# Fitting an antibody to an AlpA family transcriptional regulator

The site on this Pseudomonadaceae AlpA family transcriptional regulator posed a mixed chemical problem. Glutamates lay among nonpolar side chains along a helix, flanked by strand and loop residues, so a binder had to cover hydrophobic surface without stranding charges away from water.

Target sequence: MAAHTNPVQLPRRFIKLAQVKEYTSLSTSEIYRRIAAGTFPKQVKLGPKSSCFVESEVLAWCEQMAAQREVA

Starting antibody Fv: VH: QVQLVESGGGVVQPGRSLRLSCAASGFTFSKNLMHWIRQSPGKGLEWVAIIMRSLGLTYYADSVKGRFTISRDNSKNTLYLQMNSLRAEDTAVYYCAKNLQKPGFFTFTMDVWGQGTTVTVSS VL: DIQMTQSPSTLSTSVGDRVTITCRASQSVYDRLAWYQQKPGKAPKLLIYKASSLESGVPSRFSGSGSGTEFTLTISSLQPDDFATYYCQQSLQGITFGQGTKLEIK

The predicted pose of the binder on its target:
Amino acid sequence: MAAHTNPVQLPRRFIKLAQVKEYTSLSTSEIYRRIAAGTFPKQVKLGPKSSCFVESEVLAWCEQMAAQREVA
Amino acid sequence: QVQLVESGGGVVQPGRSLRLSCAASGFTFSKNLMHWIRQSPGKGLEWVAIIMRSLGLTYYADSVKGRFTISRDNSKNTLYLQMNSLRAEDTAVYYCAKNLQKPGFFTFTMDVWGQGTTVTVSS
Amino acid sequence: DIQMTQSPSTLSTSVGDRVTITCRASQSVYDRLAWYQQKPGKAPKLLIYKASSLESGVPSRFSGSGSGTEFTLTISSLQPDDFATYYCQQSLQGITFGQGTKLEIK
């Protein structure tokens, strides 16, 4: 049984900042600081006044940060 | 030297199961995202599945969802693909691959591939 | 799904030529585009990631450009070792490959 092994179904290609904060436990200012430094996935523009994040990239960032930081 | 070696391919009848293995060496397996990709003459390259570092976080191509299960054993540096309810269209060379790991890189690209193992599903 | 379409399907060319291969996405993939080289009987080899970044150990005659829906792989002066099939791959949503471009000796 492979239930729950694919929590991200394809219709949720993009996520908003609130979901990013939930996945990463980072503050808004920390997310944008890391984007500016090139150490976090930058947002993409959906429309003139709308930006989002690619969910798979945010999750990959989470996995890469855990691998680099050594869990206590 | 980073190396990936697949095994477990073979000829099976439709509806049967196979389990593929991918032995990894030359890198820290437990810290890397891993993929299965397959290639057939009719369909070319087709991504099959990814497993993240964390247990239980996996993604599948729609064509295999519910039939295939990707898993890993970090203590053995081994990636697996359990393939159930095999169909003729699953016939392909199956590659395991390591995701590219670089500072500032956050998307899915396969930098090291194994040599492949052949799966043939025919009556 | 995001479909990736390569052109041409086959390209006949000579050593020393400048070669350009095109990859088009059915919708914007931004810069989430990779290029691979595959020789017969071998697995694909990564050439370019993030649309234009050259992977370590790949000769500088290879370059990638483009963003959004249209991308190119360029080989500035073709060498004998470069006759192969080339694939593009997007990773914005899911992972899909182009159908390939076979580069043949003229």

All structures and binding effects described here came from computational prediction, not laboratory measurement. Numbering is sequential along each chain; antibody residues carry VH or VL, and unprefixed residues belong to the target.

## Round 1

VH p.Leu33Ile with VL p.Tyr30Gly ranked lower than the starting design, which remained the current lead. VL Tyr30 had rested against Val44 and hydrogen-bonded to the Lys45 backbone, while VH Leu33 only grazed Ala60. Losing the tyrosine was a plausible cause, but the variant could not be placed reliably.

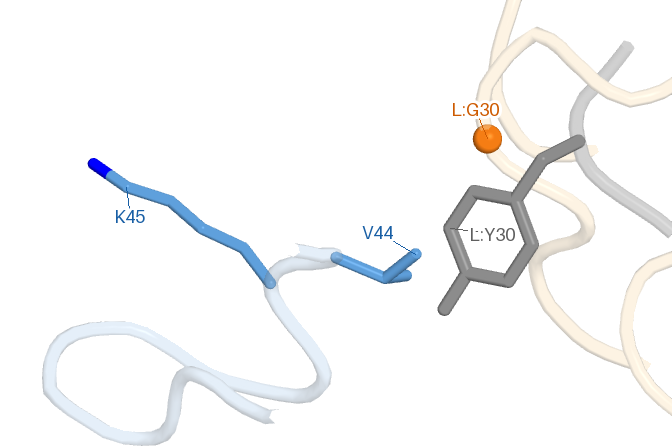
VL p.Tyr30Gly, with the old side chain gray, the new residue orange, and target Val44 and Lys45 blue. Dashes in these pictures mark polar contacts in a single prediction; the text follows the consensus of the predictions, so the two can differ.

## Round 2

VH p.Phe106Pro and VL p.Leu92Glu brought a large predicted loss. No dependable binding geometry emerged. Proline removed a CDR-H3 ring that had lain against Trp61, and glutamate put a charge where leucine had brushed nonpolar Val54; either could have hurt.

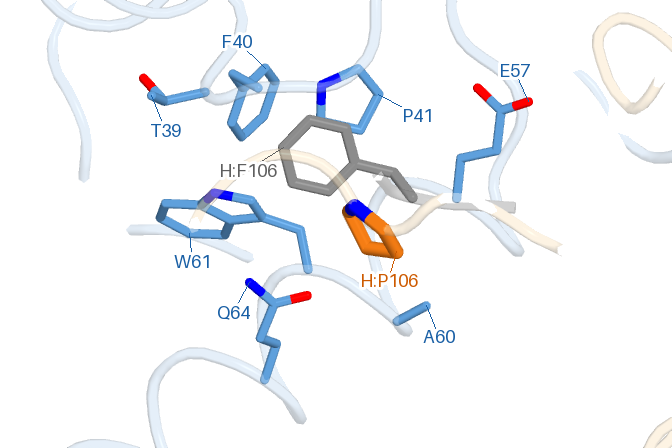
VH p.Phe106Pro with target residues including Phe40, Pro41 and Trp61.

## Round 3

With VH p.Phe108Tyr and VL p.Gln93Leu, predicted affinity was higher, and this became the current lead. VH Tyr108 kept the contacts with Ser56 and Ala60, reached Leu10 and hydrogen-bonded to the Ser56 backbone. VL Leu93 lay against Arg12, Arg13 and Phe14, where glutamine had only skimmed Arg13.

The antibody also shifted, adding a backbone hydrogen bond between VH Tyr60 and Val8, a salt bridge from VL Asp1 to Arg12, and contact between VL Ile95 and Leu10. Broader coverage of the target's N-terminal loop probably helped, though neither change could be credited alone.

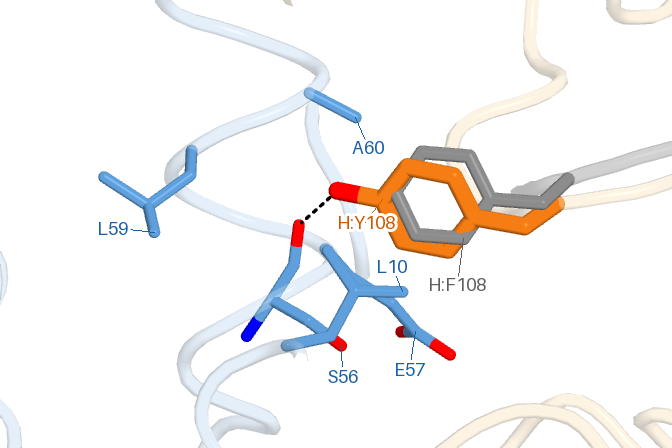
VH p.Phe108Tyr with target Leu10, Ser56 and Ala60.

## Round 4

VH p.Phe106Ile plus VH p.Tyr108Phe left predicted affinity about the same, and neither was kept. Isoleucine traded Thr39 and Phe40 for Glu57 and Ala60, while VH Phe108 lacked the hydroxyl that had bonded to Ser56. A new hydrogen bond from VL Arg32 to the Lys42 backbone may have compensated.

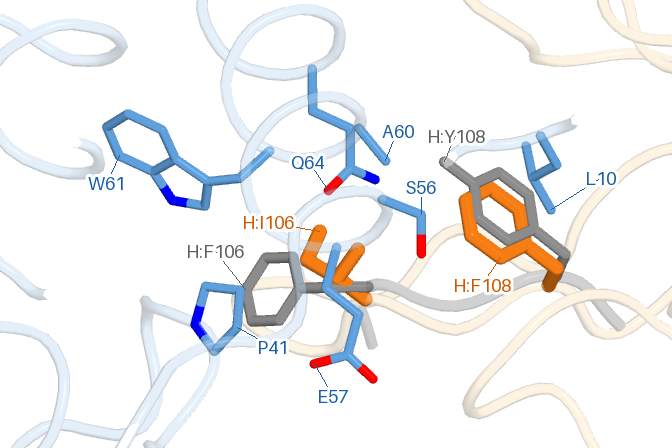
VH p.Phe106Ile and VH p.Tyr108Phe with target Leu10, Pro41, Ser56 and Trp61.

## Round 5

The modelled interaction got weaker with VH p.Leu55Lys and VL p.Tyr30Gly. Neither residue at VH position 55 made lasting contact, whereas the glycine gave up both Val44 and the Lys45 backbone bond. That again suggested a useful tyrosine at this strand.

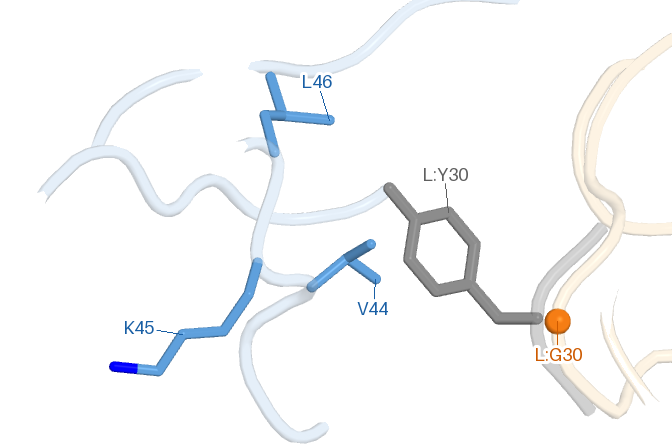
VL p.Tyr30Gly with target Val44, Lys45 and Leu46.

## Round 6

VH p.Tyr59His combined with VL p.Arg32Trp ranked far lower than the current lead. VH Tyr59 had covered Pro7, Gln9, Leu10 and Pro11, and VL Arg32 had formed a salt bridge with Glu57. Bulky, neutral tryptophan could not reproduce that pairing, but without a trustworthy structure the cause stayed uncertain.

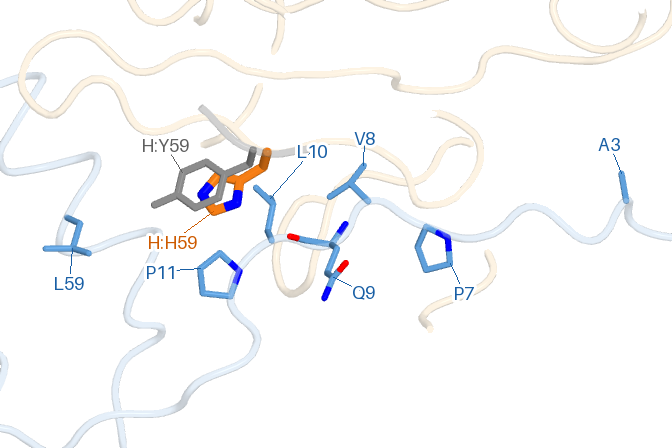
VH p.Tyr59His with the target stretch from Pro7 to Pro11.

## Round 7

VH p.Tyr59Ile alone ranked about level with the current lead and was not adopted. Of the tyrosine's partners, isoleucine retained only Leu10, and the backbone bond between VH Tyr60 and Val8 disappeared. VH Phe106 meanwhile picked up Glu57. The ring at VH position 59 therefore appeared replaceable.

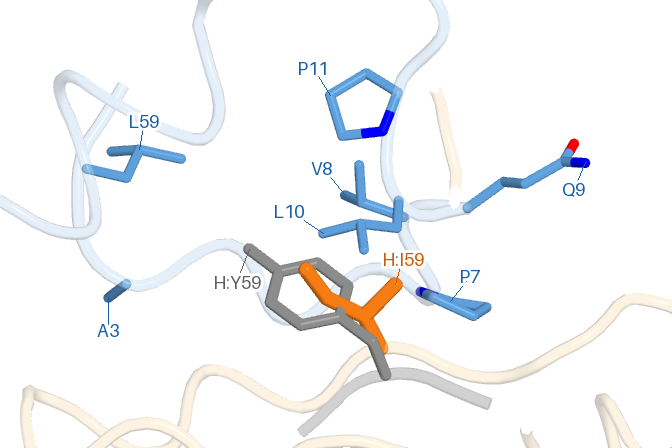
VH p.Tyr59Ile with target Pro7, Val8, Leu10 and Pro11.

## Round 8

VH p.Met52Phe gave a predicted gain and was carried forward. Methionine had leaned on Glu63; phenylalanine kept that contact and added Leu10 and Leu59. The rigid ring likely filled nonpolar space between the target's loop and helix.

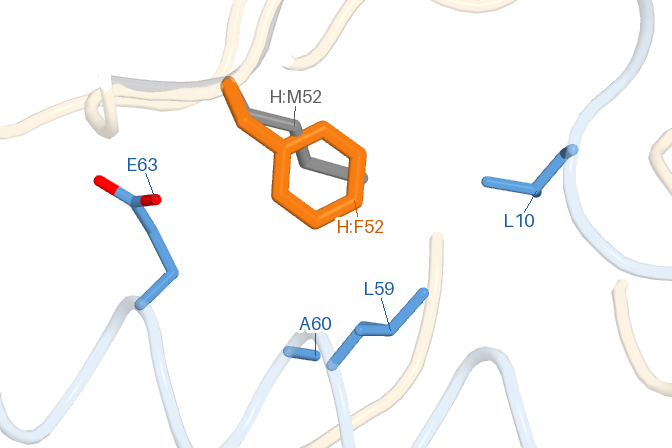
VH p.Met52Phe with target Leu10, Leu59, Ala60 and Glu63.

## Round 9

Together, VH p.Leu33Lys and VL p.Leu92Met were expected to reduce affinity. Lysine contacted Ala60 instead of Glu63, forming no salt bridge, and VH Phe105 lost its backbone hydrogen bond to Gln64. Methionine extended from Phe14 to Val44 and Val54, and CDR-H2 gained helix contacts. Burying an unpaired charge may have outweighed those additions.

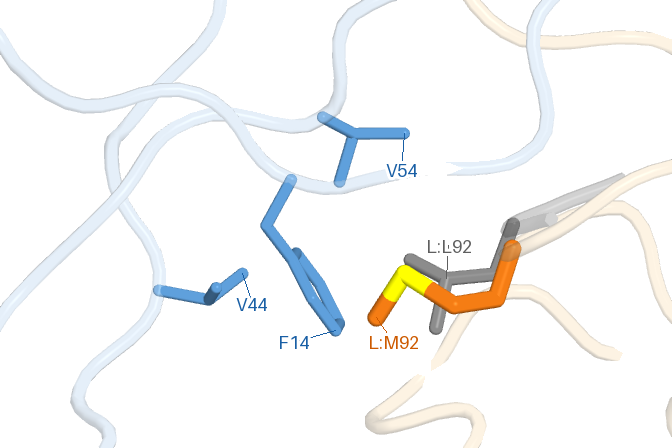
VL p.Leu92Met with target Phe14, Val44 and Val54.

## Round 10

VH p.Ser54Pro and VL p.Leu92Ile made little difference to predicted affinity, so the current lead stood. Proline, lacking an amide hydrogen, gave up the backbone bond to Glu63 but met Ala66, Ala67 and Glu70. Isoleucine added Val54 to Phe14, while VH Arg53 left Ala67. These exchanges apparently balanced.

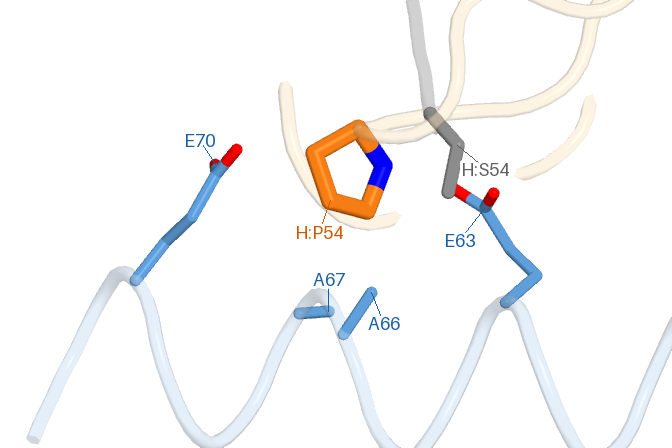
VH p.Ser54Pro with target Glu63, Ala66, Ala67 and Glu70, the old binder superimposed on the new pose.

## Round 11

Predicted affinity was lower with VH p.Phe106Ile alone. Isoleucine gained Ala60 but lost Thr39 and Phe40; VH Phe52 also left Leu10, and VH Phe105 lost its bond to Gln64. The bond from VL Arg32 to Lys42 returned without offsetting this. The ring's reach seemed valuable here, although the neutral result in round 4 suggested that its worth depended on the surrounding residues.

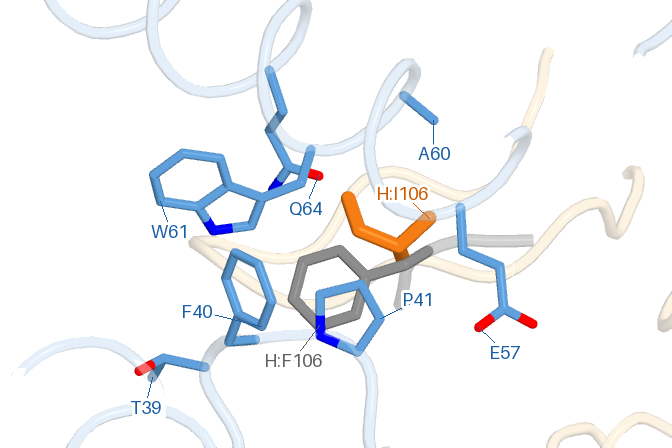
VH p.Phe106Ile with target Thr39, Phe40, Pro41 and Trp61.

## Round 12

VH p.Ser54Thr with VH p.Phe106Thr made the modelled interaction much weaker. VH Thr54 preserved the backbone bond to Glu63, whereas VH Thr106 no longer reached Thr39, Phe40 or Gln64. A small polar side chain beside Pro41 and Trp61 was the likelier culprit.

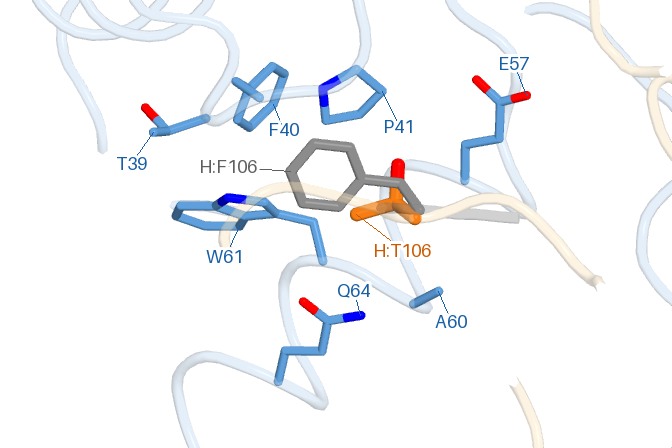
VH p.Phe106Thr with target Phe40, Pro41, Trp61 and Gln64.

## Round 13

VH p.Ser54Asp and VL p.Tyr30Met were expected to reduce affinity sharply. Aspartate kept the backbone bond but brought its negative charge close to Glu63. Methionine still touched Val44 yet lost the hydrogen bond to Lys45. Repulsion and the missing hydroxyl could both have contributed.

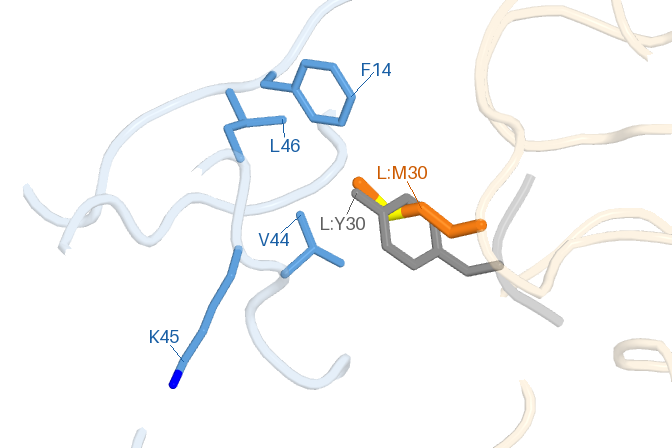
VL p.Tyr30Met with target Phe14, Val44, Lys45 and Leu46.

## Round 14

VH p.Tyr108Lys by itself produced a large predicted loss. Tyrosine had sat against Leu10 and Ser56, bonding to the latter's backbone; lysine merely grazed Ser56 and Ala60. VH Phe52 also lost Leu10, and VH Phe105 its bond to Gln64. Since phenylalanine had been tolerated in round 4, losing the ring or adding charge probably mattered more than losing the hydroxyl.

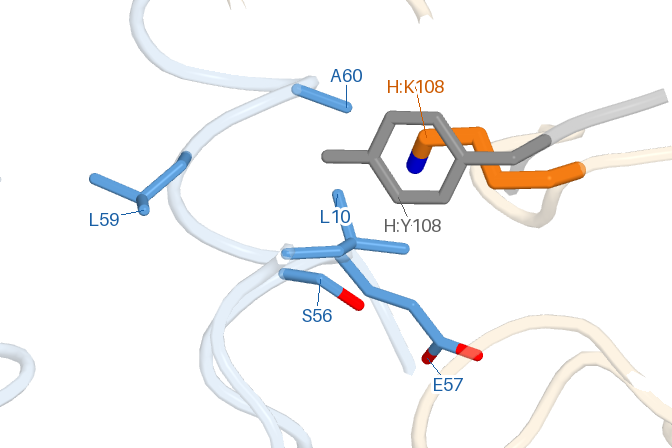
VH p.Tyr108Lys with target Leu10, Ser56 and Ala60.

## Round 15

VH p.Leu33Met plus VH p.Gly56Lys ranked higher and became the current lead. Methionine touched Glu63 as leucine had, and VH position 56 still had no consistent partner. Nearby, VH Ser54 gained Ala66 and VH Leu55 gained Cys62, while VH Arg53 left Ala67. CDR-H2 may have settled differently, but the changed residues' own contacts did not explain the result.

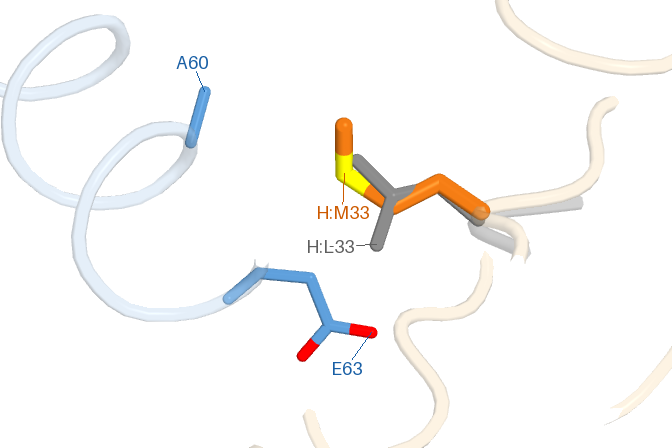
VH p.Leu33Met with target Ala60 and Glu63.

## Round 16

VH p.Asn99Tyr and VH p.Thr107Gln were expected to enhance affinity, and both were kept. Tyrosine brushed Ala60 and Gln64, where asparagine had made no stable contact; glutamine, like threonine, only skimmed Glu57. VH Phe106 gained contact with Glu57 and Ala60, suggesting an indirect effect on how CDR-H3 sat.

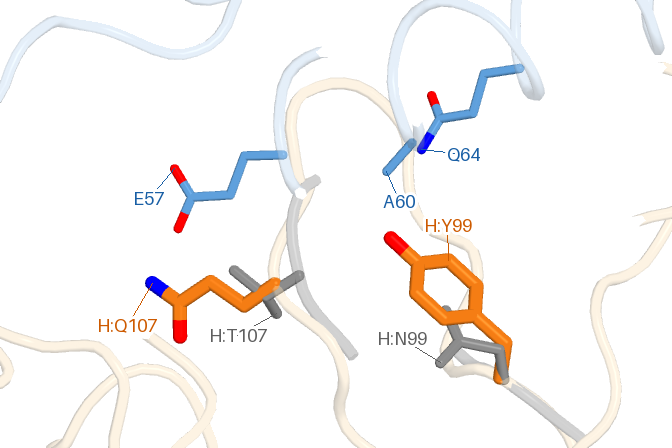
VH p.Thr107Gln and VH p.Asn99Tyr with target Glu57, Ala60 and Gln64.

## The resulting design

The round 16 design was the best overall and ranked far higher than the start, with a confidently predicted interface. It carried VL p.Gln93Leu and, in VH, p.Leu33Met, p.Met52Phe, p.Gly56Lys, p.Asn99Tyr, p.Thr107Gln and p.Phe108Tyr.

Final sequence: VH: QVQLVESGGGVVQPGRSLRLSCAASGFTFSKNMMHWIRQSPGKGLEWVAIIFRSLKLTYYADSVKGRFTISRDNSKNTLYLQMNSLRAEDTAVYYCAKYLQKPGFFQYTMDVWGQGTTVTVSS VL: DIQMTQSPSTLSTSVGDRVTITCRASQSVYDRLAWYQQKPGKAPKLLIYKASSLESGVPSRFSGSGSGTEFTLTISSLQPDDFATYYCQQSLLGITFGQGTKLEIK

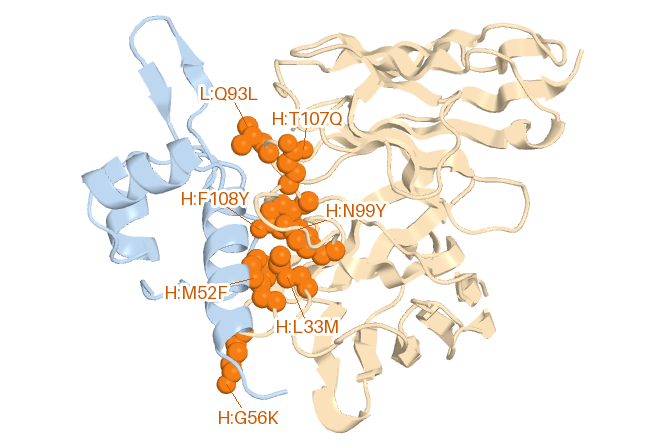
The final complex, with the target pale blue, the antibody pale orange and side chains differing from the start as orange spheres.

## What the predictions favored

The predictions favored aromatic side chains around the target helix: VH Phe52 against Leu59 and Glu63, VH Phe106 spanning Pro41 and Trp61, and VH Tyr108 over Ser56 and Ala60. Single changes supported all three. Evidence from paired changes favored nonpolar VL Leu93 along Arg12 to Phe14, VL Tyr30 at Val44 and the Lys45 backbone, and an uncharged residue such as methionine at VH position 33.

Several target charges had polar partners in the final model. Glu63 took hydrogen bonds from the CDR-H2 backbone, while Glu57 paired with VL Arg32, Glu70 with VH Arg53, and Arg12 with VL Asp1 and VH Asp62.

The clearest things to avoid were lysine at VH position 108 and a smaller side chain at VH position 106. Less certainly, because they came with other changes, the predictions disfavored replacing VL Tyr30 or VL Arg32, lysine at VH position 33, and acidic residues at VL position 92 or at VH position 54 beside Glu63.